# Tuning an antibody against acyl carrier protein

The target is a bacterial acyl carrier protein: MFEKLKDMICEYVEVDKNAVTENSRFVEDLGFTSYDFMSMIGELEDTYDIEVEERQAAEIRTVGEAVRYIESLQD

The starting antibody Fv has heavy (H:) and light (L:) chains, each numbered sequentially, while target residues take no prefix: VH: QVQLVQSGAEVKKPGASVKVSCKASGYTFTDYIMHWVRQAPGQGLEWMGRINPDIGGTKYAPRLQDRVTMTRDTSTSTVYMELSSLRSEDTAVYYCARDDPKPEPDYWGQGTTVTVSS VL: DVVMTQSPLSLPVTLGQPASISCKSSQSLLRSSGNTKLHWFQQRPGQSPRRLIYKVSNRVSGVPDRFSGSGSGTDFTLKISRVEAEDVGVYYCMQSRYRPHTFGQGTRLEIK

Backbone model:
Amino acid sequence: MFEKLKDMICEYVEVDKNAVTENSRFVEDLGFTSYDFMSMIGELEDTYDIEVEERQAAEIRTVGEAVRYIESLQD
Amino acid sequence: QVQLVQSGAEVKKPGASVKVSCKASGYTFTDYIMHWVRQAPGQGLEWMGRINPDIGGTKYAPRLQDRVTMTRDTSTSTVYMELSSLRSEDTAVYYCARDDPKPEPDYWGQGTTVTVSS
Amino acid sequence: DVVMTQSPLSLPVTLGQPASISCKSSQSLLRSSGNTKLHWFQQRPGQSPRRLIYKVSNRVSGVPDRFSGSGSGTDFTLKISRVEAEDVGVYYCMQSRYRPHTFGQGTRLEIK
């Protein structure tokens, strides 16, 4: 999951994939806008056929948090 | 060339099971969700479920959940759909379909006809 | 299950004329991401289905621009601006917002 999320992050922002860590923050470190983040969430829902709760998505700040949440939604 | 090739037609009696295969080629098998959709003669489409071939995780339509099993073999790039306790209303063409990142086209197998008759 | 209702179920059309197919869902198909999970499929005679339109209005690569989708909430429309002979077949709307994913009954398009 972490490696696949890094690939997807690079679709939205210009960052070195290899510099992305679990502690990387979407807004502060990677430069995501709120729009970028919600767009990425939509792509994750499509790609993995999962349902992301808006309230839970709003609590996500770091890549590691996103990985753990997405993994919890997969079968 | 992305290609999904399904196993051949099956004729079964009520109460039996059927296992349909769908062999994928031309892409990275584990990168895409695989769906199963069936179509009874002269009828519309019914979603049966899907499998994530990377982790083997499945979701099934609730009305089929007790009878359907989807599996995959990553070494042969093949997904399987098994339907047990067959009934005459299970007579249909069964399709595998690859779910794609947009805007790319989806890809469907050629269909497998399963006939359930006494 | 979300019910998808198409109309008409049979649509005879003269070549070169427009066609319009309605699809209504029993629930809103909007996700919190802003995506509306409504898609259109075409099944030509004797063939497997294929996706034409995803998320209401986006054409799949390679689909002719005479196909367009519109709508919001629970009411959706597929339009073909000028019907060609190759457009004969059955058209399905499908929702992927809720599991199970569900299709409309289909609209059979024929040349009259």

Every structure and outcome here is computed rather than measured, so treat the effects as likely but unverified predictions.

## Around E45, E51 and D75

The first mutant combines H:K59L and L:R31H. In CDR-H2, H:K59 rests against D75 and forms a salt bridge with it. In CDR-L1, L:R31 pairs with E45 and E51, lies against E51 and hydrogen-bonds to the V52 backbone. Does the mutant still hold onto the target as well as before?

Prediction: Yes, about as well. The leucine makes no lasting contact, but the histidine keeps the V52 bond and settles against E45, hydrogen-bonding to it. Elsewhere, H:H35 meets D49 and H:P101 meets T47. These contacts may offset the lost salt bridges. The starting sequence remains the working design, which changes only when a mutant beats it.

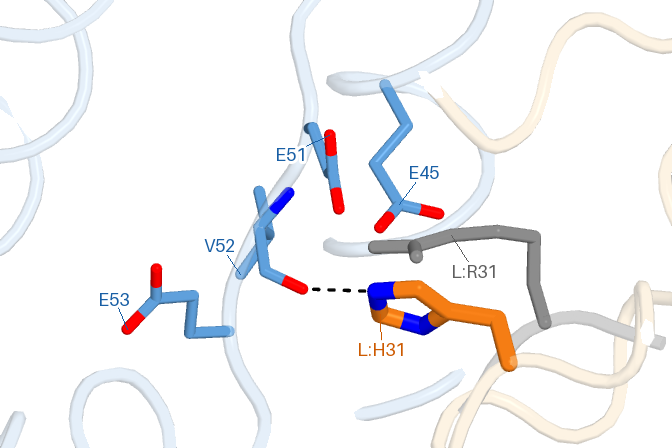
L:R31H beside E45, E51, V52 and E53, with the old side chain gray, the new one orange and target residues blue. Dashes in these pictures mark polar contacts in a single prediction; the text counts only contacts that most of the models share.

L:R31K alone swaps the arginine that touches E45, E51 and V52 for another positive residue. Does it give better affinity than the working design has?

Prediction: No, about equal affinity. Lysine keeps the salt bridges but drops the V52 bond, and H:N52 loses its bond to Q74. In exchange, L:S32 bonds to E54 and H:P101 reaches T47. Lysine appears to be an adequate partner for these glutamates.

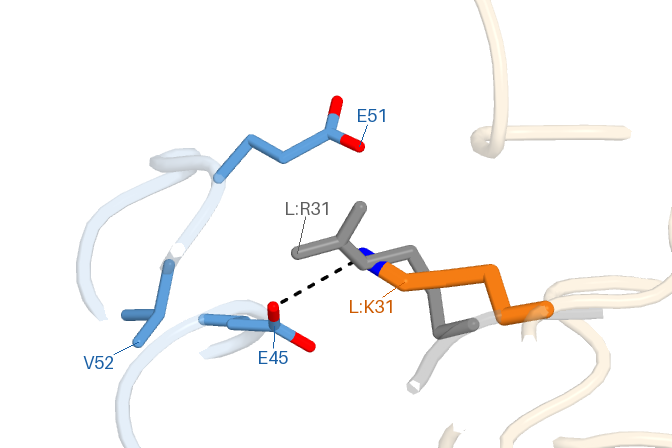
L:R31K with target residues E45, E51 and V52.

H:K59Y puts an aromatic ring in place of the lysine paired with D75. How does it stack up against the working design on binding?

Prediction: Roughly level. Tyrosine, like leucine before it, finds no stable partner. The lysine's salt bridge therefore seems to contribute little, perhaps because H:R50 also pairs with D75.

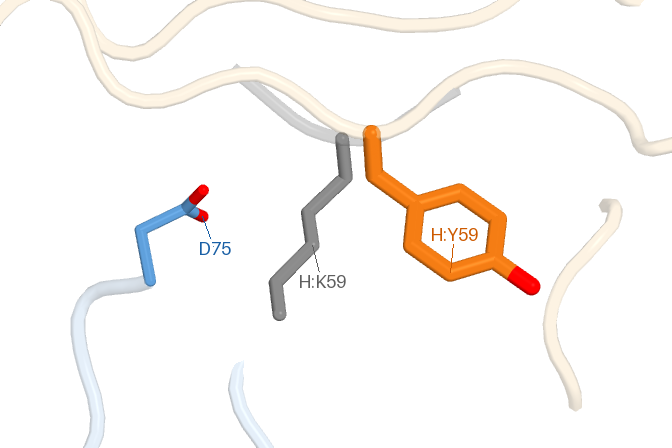
H:K59Y with target residue D75.

L:R31L replaces the arginine facing E45, E51 and V52 with a hydrophobic side chain. How does it rate as a change to binding?

Prediction: Harmful, most likely. The model cannot place this mutant reliably on the target, so its contacts are unknown. Lysine and histidine can offer a charge or a hydrogen bond, whereas leucine probably shields the glutamates from water and gives nothing back.

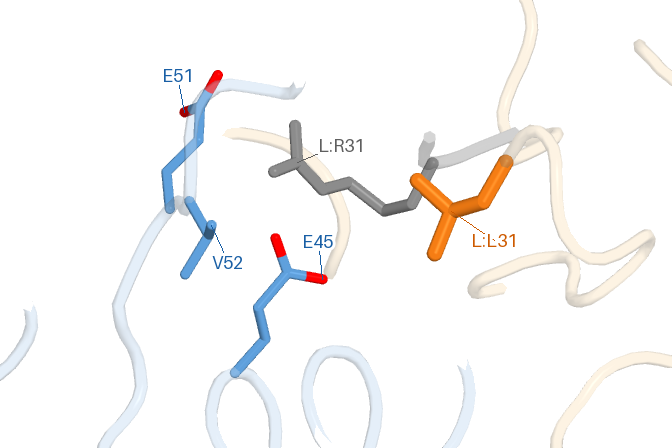
L:R31L, overlaid on the working design's pose, with E45, E51 and V52.

The next mutant pairs L:S32K with L:R97W. L:S32 sits against E54, while L:R97 in CDR-L3 forms a salt bridge with E51. Is the pair likely to make the binder stickier?

Prediction: No, likely less sticky. No trustworthy bound structure emerges. Tryptophan removes a positive charge near E51, and lysine may be too long for the serine's space, but either mutation could be responsible.

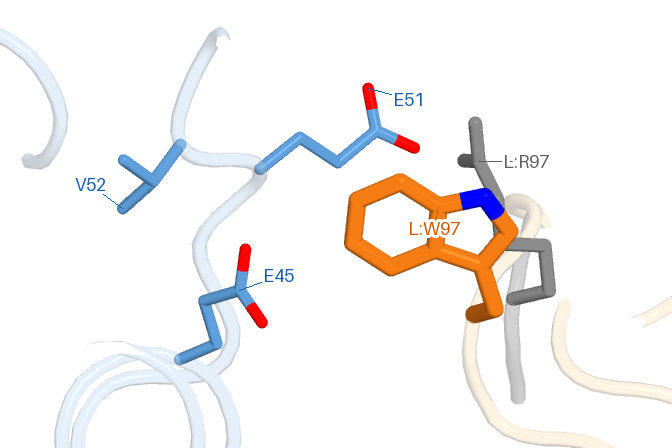
L:R97W with target residues E45, E51 and V52.

L:R31I puts a beta-branched side chain where arginine engages E45, E51 and V52. Does this mutant lose affinity?

Prediction: Yes, affinity is lost. As with leucine, the binding geometry is uncertain. Taken together, the substitutions suggest that this position needs a polar side chain able to donate hydrogen bonds.

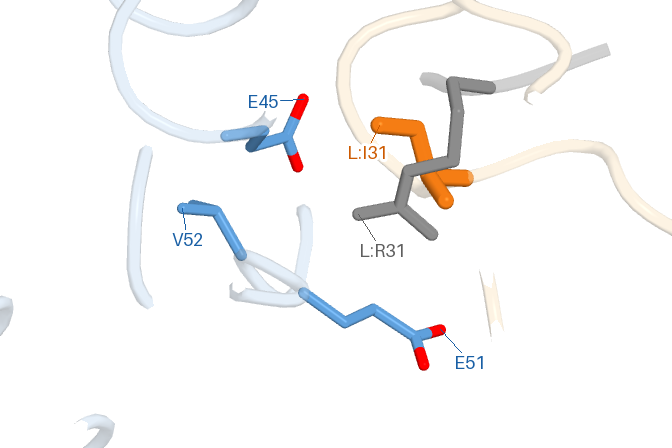
L:R31I with target residues E45, E51 and V52.

## Where the helix meets the D49 loop

L:H101I removes a CDR-L3 histidine that hydrogen-bonds to D49. Does the mutant hold on as well as the working design?

Prediction: Yes, about as well. Isoleucine makes no persistent contact, and the bonds from H:R50 to the D49 backbone and from H:N52 to Q74 also disappear. The contacts do not explain why this costs so little.

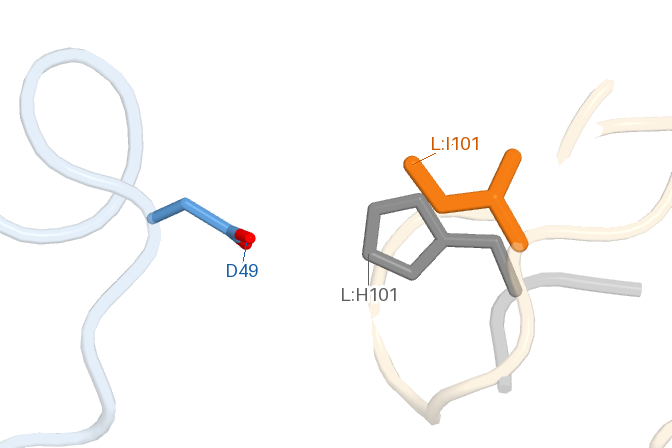
L:H101I with target residue D49.

H:I33D and L:K37R come together. H:I33 in CDR-H1 leans on Y48 at the end of a target helix, and L:K37 forms a salt bridge with nearby D46. Does this pair improve affinity?

Prediction: No, poorer affinity. The model settles on no dependable arrangement. Arginine preserves the lysine's charge, so suspicion falls on the aspartate, which replaces a hydrophobic contact with a negative charge near an acidic surface. Neither mutation is tested alone, however.

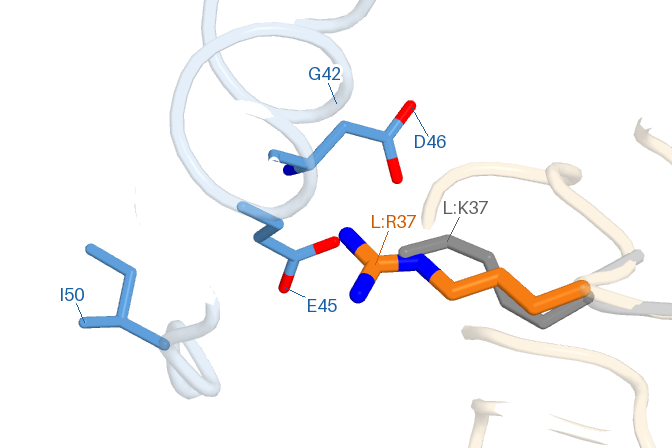
L:K37R, overlaid on the working design's pose, with G42, E45, D46 and I50.

## CDR-H2 and CDR-L3

H:G57A adds a methyl group to a residue that only grazes D75, while L:R97K shortens the side chain paired with E51. How does this mutant compare with the working design on binding?

Prediction: Ahead of it. Alanine nestles against Q74 and D75, L:K97 only brushes E51, and H:K59 loses its salt bridge. Closer packing plausibly outweighs the lost charge pairs, though the credit cannot be assigned to either mutation. Both enter the working design.

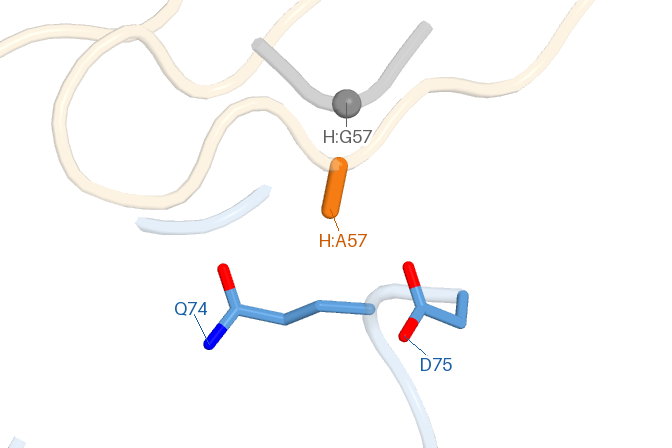
H:G57A with target residues Q74 and D75.

L:R99F and L:H101R both alter partners of D49: L:R99 hydrogen-bonds to its backbone, and L:H101 bonds to the same residue. How should we rate their effect on binding?

Prediction: Harmful, most likely. Phenylalanine finds no lasting contact, although the new arginine pairs with D49 and L:K37 gains a salt bridge to E45. The ring may suit this polar loop poorly, or the arginine may crowd it. The pair is not kept.

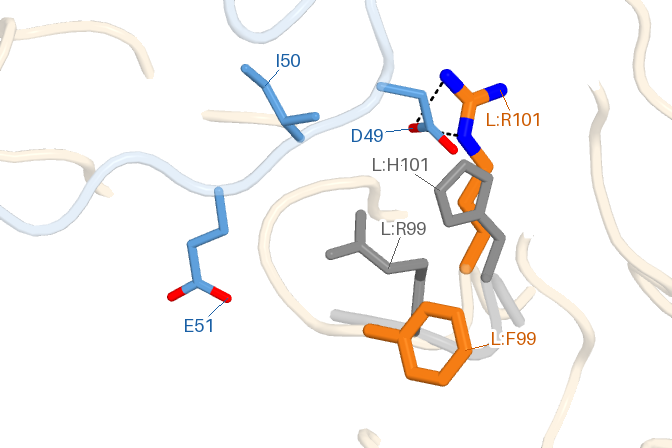
L:R99F and L:H101R with target residues D49, I50 and E51.

## Along the helix at G42 and E43

L:S33D introduces a negative charge where a CDR-L1 serine lightly touches M38, G42 and E45. Is it likely to make the binder stickier?

Prediction: No, likely unchanged. Aspartate fits against G42 but sits close to the like charge of E45. Meanwhile, L:K37 pairs with E45, L:R99 rests on D49 and H:K59 stops packing against D75. Gains and penalties may cancel, and the serine stays.

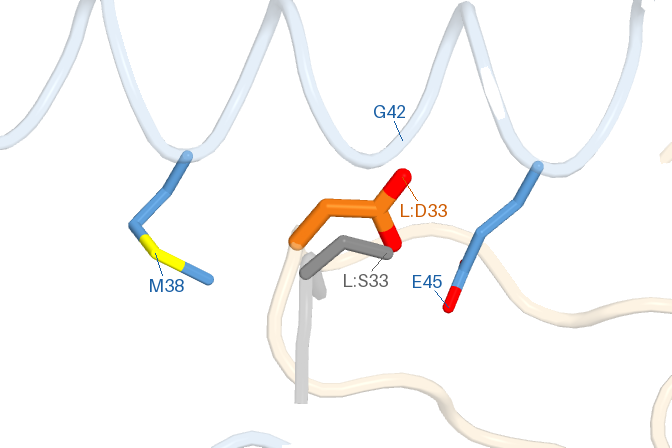
L:S33D with target residues M38, G42 and E45.

H:K102V replaces a CDR-H3 lysine that forms a salt bridge with E43 in the working design. Does the mutant lose affinity?

Prediction: Yes, affinity drops. Valine has no steady partner on the target. Being short and neutral, it probably gives up both the reach to E43 and a broader attraction to the acidic surface. The lysine stays.

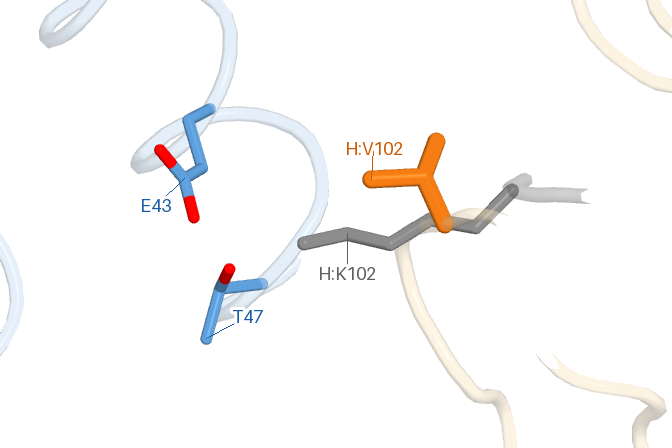
H:K102V with target residues E43 and T47.

## CDR-L3 beside E51

L:Y98K changes a tyrosine that has no consistent contact with the target. Does the mutant still hold on as well as before?

Prediction: Yes, and even better. Lysine itself only skims E51, but L:R31 now presses against that glutamate and the L:R99 backbone hydrogen-bonds to it. The added charge may attract the target loop, or losing the ring may let neighbors settle closer. L:Y98K joins the working design.

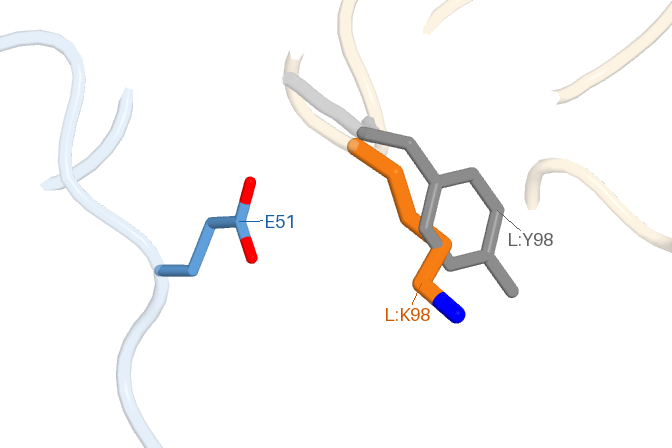
L:Y98K with target residue E51.

L:R99S trims the arginine that bonds to the D49 backbone and, through its own backbone, to E51. Does it give better affinity than the working design has?

Prediction: Yes, better affinity. Serine gives up D49 but keeps the E51 bond, which needs no long side chain. H:R50 gains a bond to the Q74 backbone as H:K59 loses one to the D75 backbone. A small residue may let the surfaces fit more comfortably, consistent with the earlier result for the pair containing phenylalanine. L:R99S is carried forward.

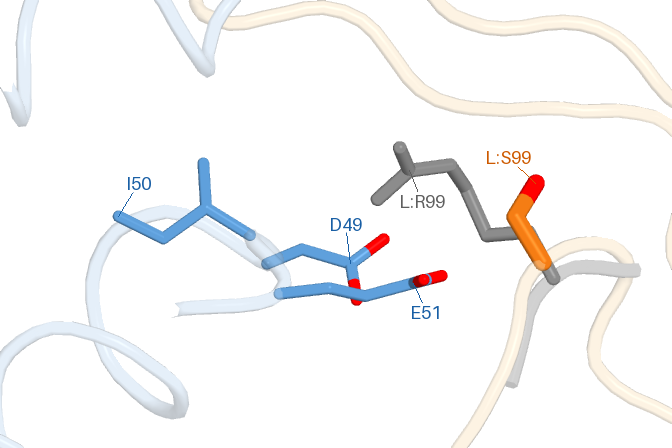
L:R99S with target residues D49, I50 and E51.

## The heavy chain at Y48 and D49

H:R50F replaces a CDR-H2 arginine that lies against D49, forms a salt bridge with it and hydrogen-bonds to the backbones of D49 and Q74. How does the mutant stack up on binding?

Prediction: Far behind the working design. Phenylalanine preserves only the packing. Contacts also vanish between H:D31 and K4, L:R31 and V52, and L:S32 and E54. New salt bridges from H:K102 to E11 and L:K98 to E51 do not compensate. The arginine's polar bonds probably help position the whole interface.

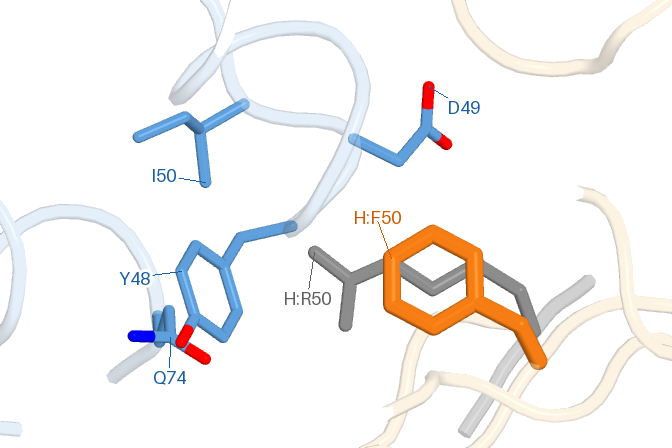
H:R50F with target residues Y48, D49, I50 and Q74.

H:I33H and H:K59S change the residues resting against Y48 and D75, respectively. How does this pair rate as a change to binding?

Prediction: Very harmful, most likely. The model finds no convincing complex. Earlier replacements of H:K59 are tolerated, while both mutants that put a polar residue at H:I33 fall behind. That points to lost hydrophobic packing on Y48, without isolating it.

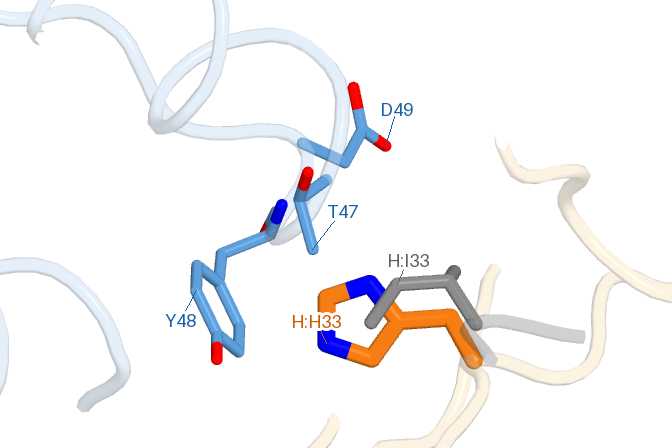
H:I33H with target residues T47, Y48 and D49.

## The whole interface

The best design carries H:G57A, L:R97K, L:Y98K and L:R99S. It is predicted to bind far better than the start, with moderate confidence in the modelled interface.

Its sequence is: VH: QVQLVQSGAEVKKPGASVKVSCKASGYTFTDYIMHWVRQAPGQGLEWMGRINPDIGATKYAPRLQDRVTMTRDTSTSTVYMELSSLRSEDTAVYYCARDDPKPEPDYWGQGTTVTVSS VL: DVVMTQSPLSLPVTLGQPASISCKSSQSLLRSSGNTKLHWFQQRPGQSPRRLIYKVSNRVSGVPDRFSGSGSGTDFTLKISRVEAEDVGVYYCMQSKKSPHTFGQGTRLEIK

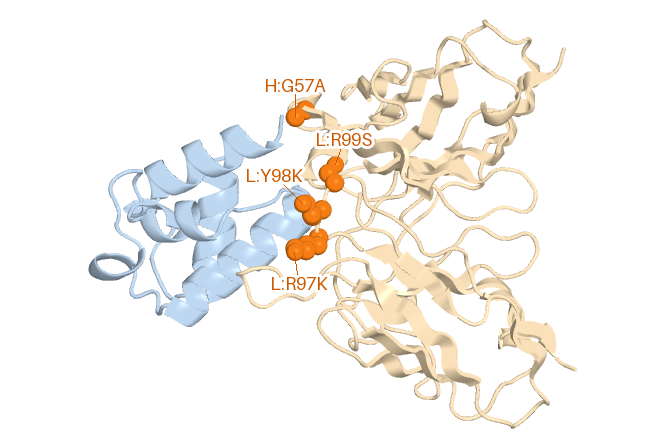
The final complex, with the target pale blue, the binder pale orange and side chains that differ from the start as orange spheres.

Against this acidic target, the predictions favor well-placed hydrogen-bond donors and positive charges. The clearest case is H:R50, which ties D49 to the Q74 backbone. At L:R31, facing E45, E51 and V52, arginine or lysine serves, and histidine is tolerated in a double mutant. L:K37 and L:K55 pair with D46, while H:D31 and H:D54 meet the target's basic K4. Lysine is also preferred over valine at H:K102, although its E43 bridge is not a steady feature of the final model.

Shape appears to matter alongside charge. The predictions favor hydrophobic H:I33 against Y48, H:A57 against Q74 in combination with L:K97, and L:K98 next to a small L:S99 whose backbone bonds to E51. H:K59 looks permissive, and L:H101 tolerates isoleucine.

They argue against hydrophobic replacements for H:R50 or L:R31 and, less certainly, against polar residues at H:I33 or large aromatics at L:K97 and L:S99. Extra salt bridges alone are a poor guide, since predicted binding can fall as they form and rise as they break.